Biochemist: The target's very first residue, its N-terminal methionine, lies in the site this nanobody faces. The target is bacterial 5-carboxymethyl-2-hydroxymuconate isomerase: MPHFIIDCSQDILQQRSPDELMDTVYKAADETGLFAPNDIKVRLQPYQYYRLGTDKRSFLHVFGYIMEGRSKEQKANLSRQICIRLSELLADISFLSVNISDFETATYSNKALIHPENTDKDRHFGL

The starting binder is: QVQLVETGGGLVQPGGSLKLSCAASGSSIRLYVMGWYRQAPGKQRELVATMYYNGRTDSEDSVKGRFTISRDNAKNTVYLQMNSLKPEDTAVYYCNAISDSEAYENYWGQGTQVTVSS

Folding the sequences together gives this model.
């Protein structure tokens, strides 16, 4: 169920393609082992218009949303690994940050929950 | 439904070793993040070790270097090797299985007692 949303200044895309940025976040999340590989969802939205501090030109922030039940240490490692991998890719970026927030099971819904006939868990692993 | 059954607990002297087993039925353990937790009397249940989907493992700082989680997918079983046991390791040890691919699933075993005393 994990969703990772990349918000960035559009200038970032002159140095790194959207696919490269999204693949970096995907691989960092996958390598933690917290999620089935086919459940990881990553998307990117570049901003043409934004305001930063006087000497600051660029930003990238990743909003991570995952189902509740992980420890603070597991979430901290997830955010840190994503941030490390992106920092290696974006050495000159002014602001780079990642946060992890929980979905509450009581308020979360998806297609499988409203159509509960699917019992093949192997599809989440590419099996 | 997934059922988890812990075995291998017992009484051991300080410095000794035990190996706990968690046998799973109803689903394959490879589809879950597997964990060992412990609860000492009057304390909150705490995470001890984790086996992730990709086979990576973690042990928490309090047991790092002494406890090792492992799995045998053919036997559908997760293990906790406990070495250099201390009196403060005395607790009920629980096996846990978590998945959130479709719905949140969270299964617990009944626990096995580990007692470390001179």
């Amino acid at each position: 169920m994990p969703h990772f949303i990349i918000d960035c200044s559009q200038d970032i895309l002159q140095q790194r393609s959207p696919d490269e940025l999204m693949d970096t976040v995907y691989k960092a999340a996958d390598e933690t082992g917290l999620f089935a590989p086919n459940d990881i969802k990553v998307r990117l939205q570049p901003y043409q218009y934004y305001r930063l501090g006087t000497d600051k030109r660029s930003f990238l922030h990743v909003f991570g949303y995952i189902m509740e039940g992980r420890s603070k240490e597991q979430k901290a490692n997830l955010s840190r690994q994503i941030c490390i991998r992106l920092s290696e890719l974006l050495a000159d970026i002014s602001f780079l940050s990642v946060n992890i927030s929980d979905f509450e099971t009581a308020t979360y819904s998806n297609k499988a929950l409203i159509h509960p006939e699917n019992t093949d868990k192997d599809r989440h692993f590419g099996l | 439904q997934v059922q988890l059954v812990e075995t291998g607990g017992g009484l051991v002297q300080p410095g000794g070793s035990l190996k706990l087993s968690c046998a799973a039925s109803g689903s394959s353990i490879r589809l879950y993040v597997m964990g060992w937790y412990r609860q000492a009397p009057g304390k909150q249940r705490e995470l001890v070790a984790t086996m992730y989907y990709n086979g990576r493992t973690d042990s928490e700082d309090s047991v790092k270097g002494r406890f090792t989680i492992s799995r045998d997918n053919a036997k559908n079983t997760v293990y906790l090797q406990m070495n250099s046991l201390k009196p403060e390791d005395t607790a009920v040890y629980y096996c846990n299985a978590i998945s959130d691919s479709e719905a949140y699933e969270n299964y617990w075993g009944q626990g096995t007692q580990v007692t470390v005393s001179s």

Structural biologist: All structures and binding outcomes here are computed, not measured. Numbering runs sequentially along each chain, without an antibody scheme.

Biochemist: What does Y32D/Y52F/Y53E do, across CDR1 and CDR2?

Structural biologist: It greatly underperforms the start in silico. Originally, binder Tyr32 grazes target Lys121, Tyr52 covers target Gly33 and Leu34, and Tyr53 meets target Leu34, Phe35 and Phe125. The variant has no reliable pose, but a carboxylate may suit that greasy patch poorly.

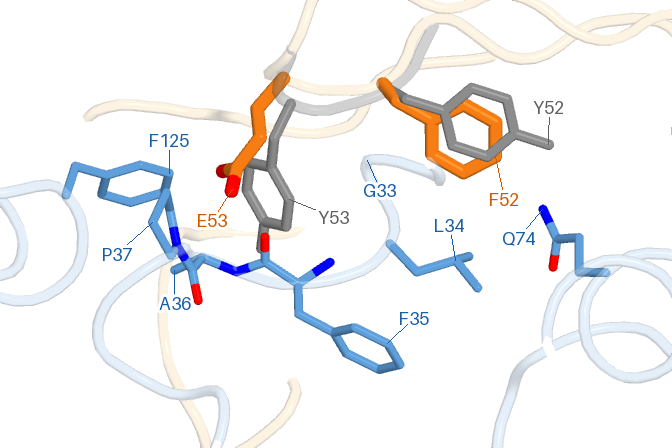
Y53E and Y52F are laid onto the earlier pose near target Leu34 and Phe35, with old side chains gray, new ones orange and target residues blue. Throughout, dashed lines are the polar contacts of just the one model drawn; the text goes by what most predictions agree on, which may be fewer bonds.

Biochemist: And L31E/Y53L/I98F, with a mutation in each CDR?

Structural biologist: This is predicted to bind more tightly and becomes the running best. Binder Glu31 trades target Lys121 and Phe125 for a salt bridge to Arg123. Leu53 keeps the backbone hydrogen bond to target Gly33, and Phe98 lies against target Gly69 and Arg70, where isoleucine only grazed the glycine. The pose also shifts, so credit cannot be assigned.

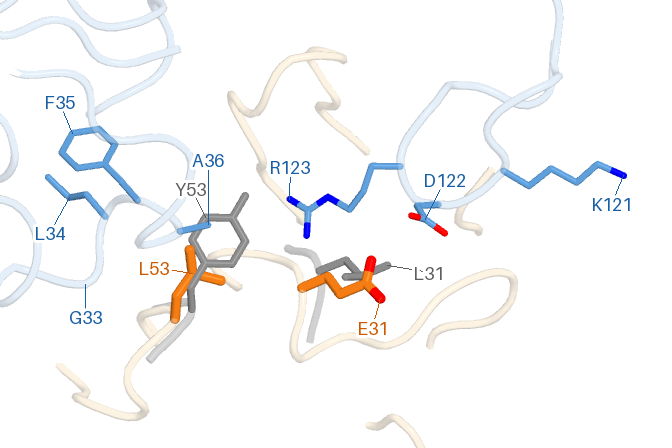
Y53L and L31E appear with target Gly33, Phe35 and Arg123.

Biochemist: What about E31L/A103L on top of that?

Structural biologist: It outperforms the running best in silico and is carried forward. The restored Leu31 gives up the bridge to target Arg123, while CDR3's Leu103 reaches target Ala112, where alanine had no lasting contact. The added nonpolar contact may outweigh the lost bridge.

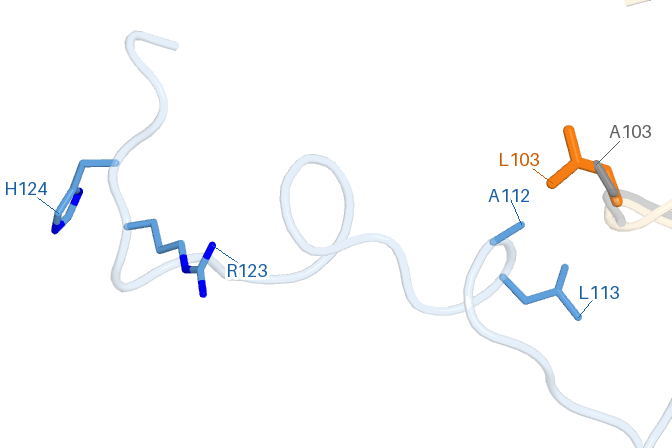
A103L is shown beside target Ala112 and Leu113.

Biochemist: How does L53F/D100N/Y104V fare?

Structural biologist: It is predicted to bind far more weakly, with no trustworthy pose. In CDR3, asparagine removes the charge pairing Asp100 with target Arg70, and valine shortens the side chain that covered target Met67 and Thr105. Either could hurt, as could extra bulk beside target Phe35.

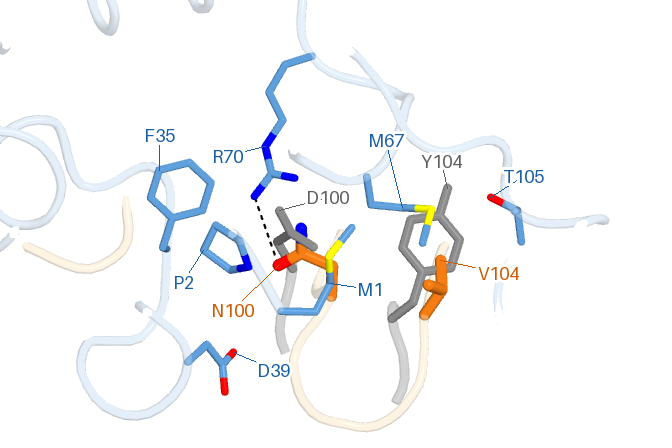
D100N and Y104V appear with target Met67, Arg70 and Thr105.

Biochemist: And V33G/F98W/S101D?

Structural biologist: That underperforms by a wide margin in silico. Glycine loses CDR1 Val33's contact with target Leu34, although Trp98 now touches that leucine instead of target Gly69. Asp101, like serine, skims target Asp39, possibly adding repulsion, and binder Asp100 loses its bridge to target Arg70.

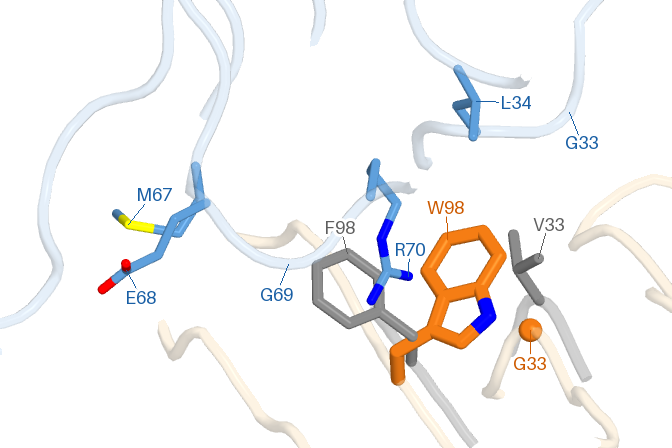
F98W and V33G are drawn with target Leu34, Gly69 and Arg70.

Biochemist: What happens with R56K/F98G?

Structural biologist: Predicted binding is weaker. In CDR2, Lys56 hydrogen-bonds to the backbone of target Glu31 instead of Thr32. Gly98 leaves almost none of the ring's contact with target Gly69 and Arg70, which may be why the binder shifts.

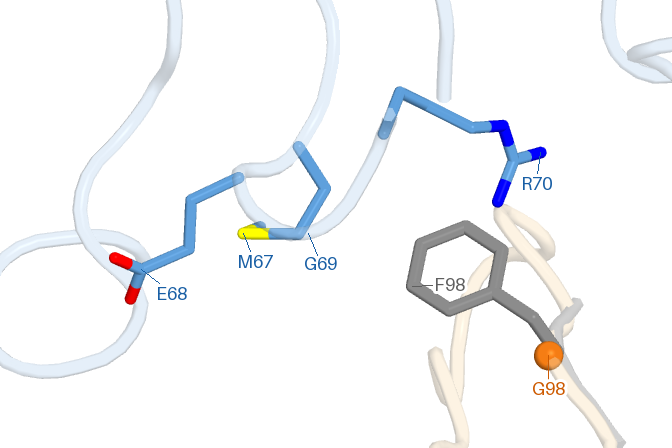
F98G is shown by target Gly69 and Arg70.

Biochemist: And T50S/Y52E/Y104F?

Structural biologist: This variant underperforms in silico. CDR2 loses Thr50's hydrogen bond to target Gln74, and Glu52 keeps target Gly33 but gives up Leu34 and Gln74. Phe104 preserves tyrosine's contacts, so the CDR2 mutations seem likelier causes.

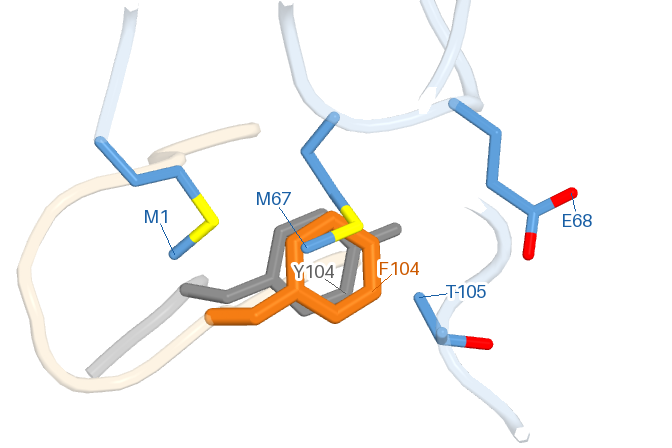
Y104F appears beside target Met67 and Thr105.

Biochemist: What of L53Y/F98E?

Structural biologist: It is predicted to bind much more weakly and cannot be placed reliably. Tyr53 was accommodated in the starting binder, so suspicion falls on Glu98. A charge complementary to target Arg70 may be no substitute for a ring lying against it.

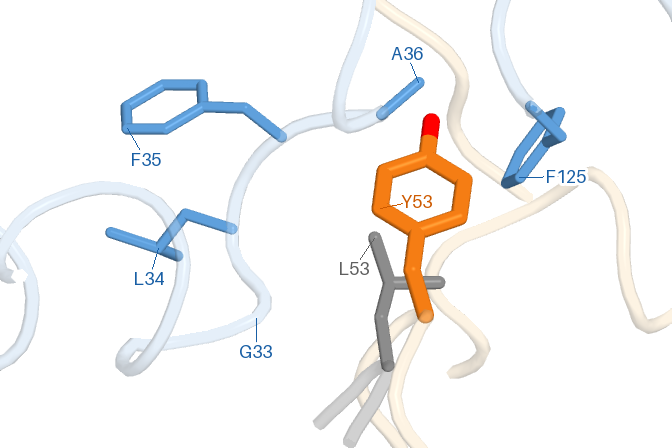
L53Y is drawn near target Gly33, Phe35 and Phe125.

Biochemist: How about T50P/L53I/E102I?

Structural biologist: In silico, it underperforms the running best. Ile53 keeps leucine's contacts, and CDR3's Ile102 retains the backbone hydrogen bond to target Asn110 while touching His124. Pro50 loses the bond to target Gln74 and might distort its own strand.

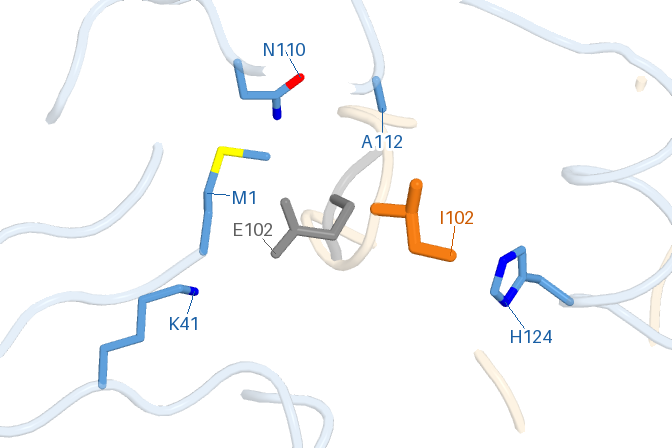
E102I is shown with target Asn110 and His124.

Biochemist: And T50S/D100N/Y104M?

Structural biologist: The prediction is weaker binding. Asn100 keeps the backbone bond to target Met1 but loses target Met67 and the Arg70 bridge. Ser50 drops the bond to target Gln74. Met104 nestles against target Met1, Met67 and Tyr108, apparently without compensating.

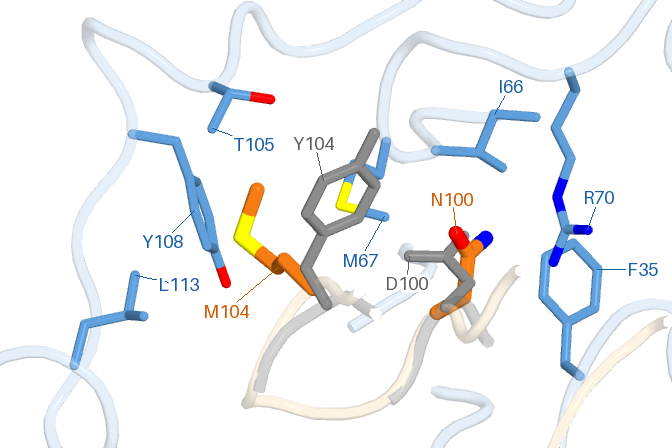
D100N and Y104M appear with target Met67, Arg70 and Tyr108.

Biochemist: What does N54Q/D100Y/S101Y give?

Structural biologist: It underperforms heavily in silico, leaving no dependable pose. Adjacent tyrosines may crowd the space around target Met1, and Tyr100 cannot form a salt bridge with target Arg70. Glutamine also lengthens a CDR2 side chain that bonded to target Glu31's backbone.

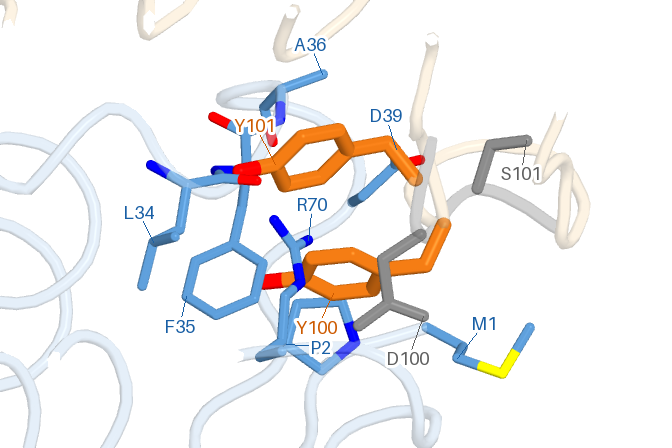
D100Y and S101Y are laid onto the earlier pose near target Met1, Asp39 and Arg70.

Biochemist: And Y52F/L103G/Y104R?

Structural biologist: This variant is predicted to bind more tightly and becomes the running best. Arg104 still lies along target Met67 and Thr105, and adds a hydrogen bond to target Glu68's backbone. Phe52 keeps target Gly33 and Leu34, while Gly103 releases target Ala112, perhaps letting the loop resettle. Binder Glu102 loses its bond to target Asn110, but Arg30 and Tyr32 now engage target Asp122 and Lys121. No mutation earns the credit alone.

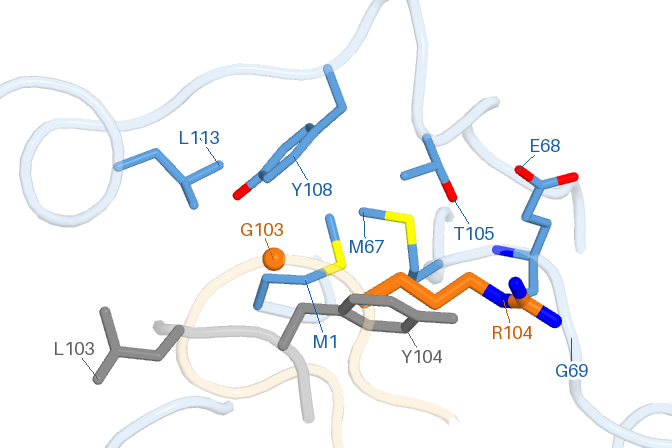
Y104R and L103G are drawn with target Met67, Glu68 and Thr105.

Biochemist: From there, what about V33T/F98I/R104Y?

Structural biologist: Predicted binding is far weaker. Binder Thr33 exchanges valine's contact with target Leu34 for a hydrogen bond to Arg70. Ile98 and Tyr104 keep most of their predecessors' partners, so contacts hardly explain so large a drop.

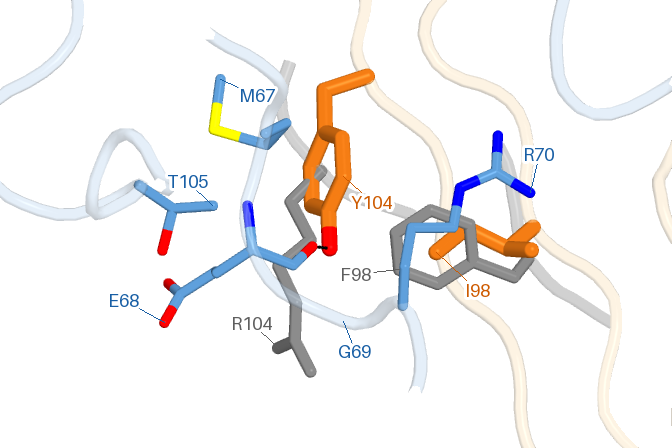
R104Y and F98I appear beside target Glu68, Gly69 and Arg70.

Biochemist: And F52Y/F98I/R104Y?

Structural biologist: It underperforms in silico, though less severely. Tyr52 matches phenylalanine's contacts, Ile98 loses target Gly69, and Tyr104 lacks the bond to target Glu68. Both variants share F98I/R104Y, suggesting that this pair costs something and that V33T adds a further penalty.

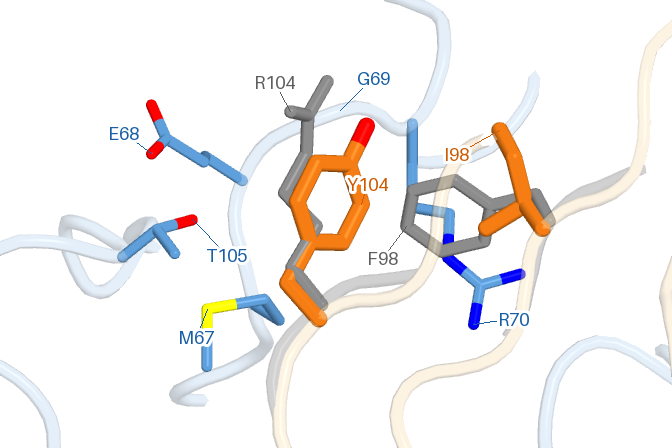
R104Y and F98I are shown with target Met67, Glu68 and Arg70.

Biochemist: What does R30N/Y32S do in CDR1?

Structural biologist: It is predicted to bind much more weakly. The shorter side chains lose the salt bridge to target Asp122 and the hydrogen bond to target Lys121. The pose moves, and binder Leu31 and Leu53 both leave target Phe125, so those polar links may steady the neighboring packing.

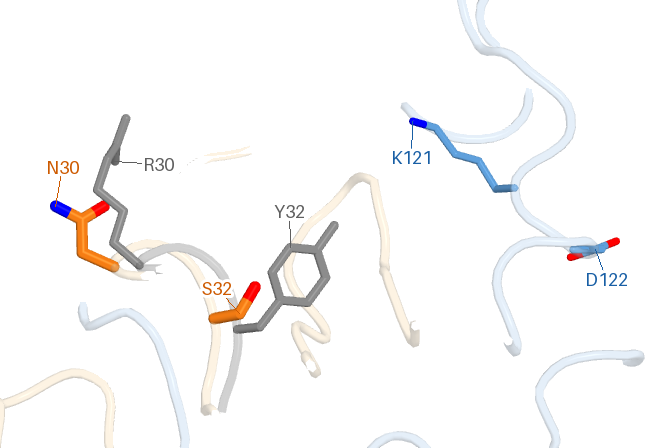
R30N and Y32S are drawn near target Lys121 and Asp122.

Biochemist: And L53I/R56G/F98G?

Structural biologist: That greatly underperforms in silico, with no credible pose. Ile53 changes the shape facing target Phe35, while the glycines remove Arg56's bond to target Thr32's backbone and the ring against target Gly69 and Arg70. They may also loosen both loops.

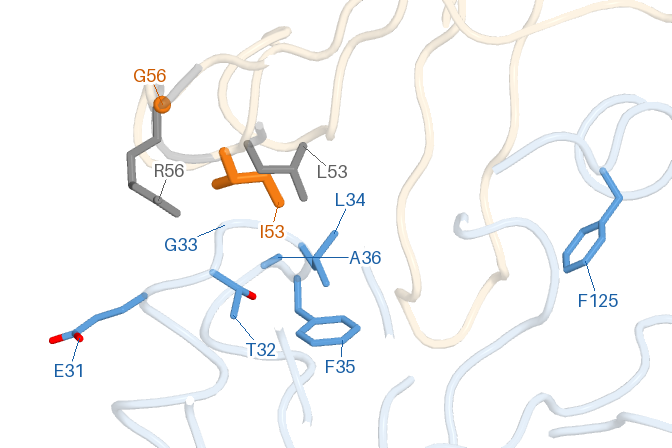
L53I and R56G appear with target Thr32, Gly33 and Phe35.

Biochemist: How does S101K/G103N/R104K fare?

Structural biologist: Much weaker binding is predicted. Lys104 gains a salt bridge to target Glu68, and Asn103 touches target Leu113. However, Lys101 loses serine's hydrogen bond to target Asp39, the pose shifts, and binder Arg30 and Leu31 lose their partners. A new charge pair apparently cannot repay that disruption.

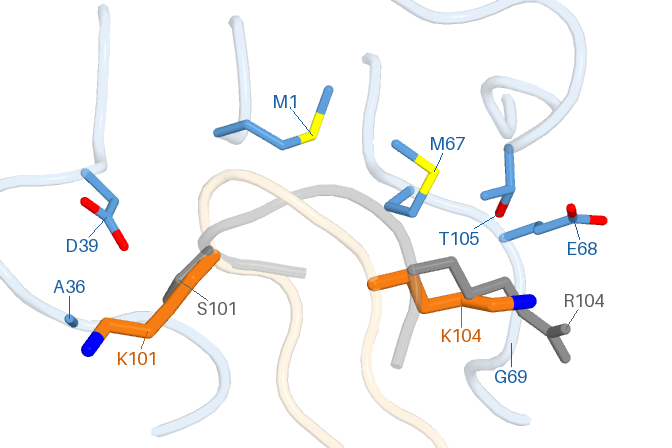
R104K and S101K are shown with target Asp39, Met67 and Glu68.

Biochemist: And L31V/F98G?

Structural biologist: It underperforms sharply in silico, and its pose is uncertain. Valine may fall short of target Lys121 and Phe125, which Leu31 reaches, while glycine removes the ring beside target Arg70. Every variant containing F98G loses ground, though none isolates it.

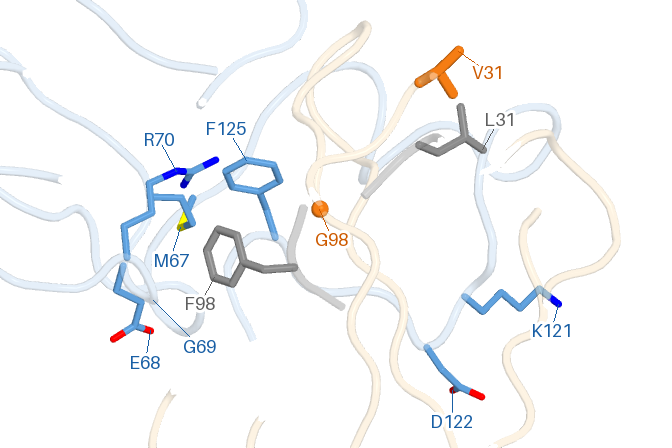
F98G and L31V appear with target Arg70, Lys121 and Phe125.

Biochemist: Which design comes out best overall?

Structural biologist: The one carrying Y52F/Y53L/I98F/A103G/Y104R relative to the start. It has a confidently modelled interface and is predicted to bind far more tightly than the starting binder: QVQLVETGGGLVQPGGSLKLSCAASGSSIRLYVMGWYRQAPGKQRELVATMFLNGRTDSEDSVKGRFTISRDNAKNTVYLQMNSLKPEDTAVYYCNAFSDSEGRENYWGQGTQVTVSS

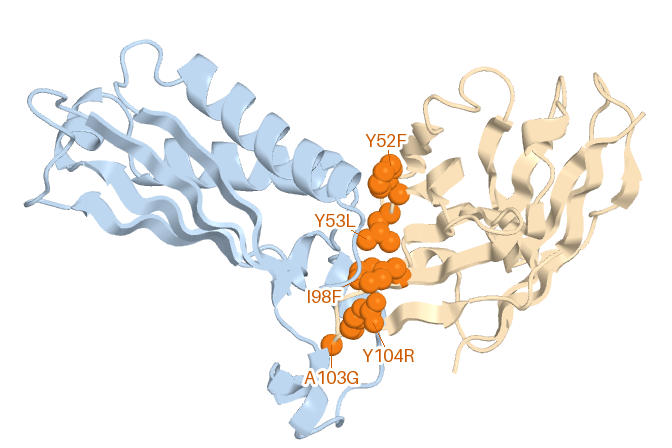
The whole final complex shows the target in pale blue, the binder in pale orange and side chains differing from the start as orange spheres.

Biochemist: So what does this target want from a binder?

Structural biologist: The predictions favor nonpolar side chains against target Gly33, Leu34, Phe35 and Phe125, supplied by binder Leu31, Val33, Phe52 and Leu53. In CDR3, they favor Phe98's ring and Asp100's negative charge at target Arg70, a small hydrogen-bonding Ser101 by target Asp39, and a long Arg104 reaching target Glu68's backbone. Binder Arg30 and Tyr32 provide polar links to target Asp122 and Lys121, as Arg56 does to target Thr32.

Because the mutations come in groups, these preferences are inferences. They argue against acids at binder positions 52, 53 and 98, glycine in place of packing side chains, neutralizing Asp100, enlarging Ser101, and shortening the CDR1 contact residues.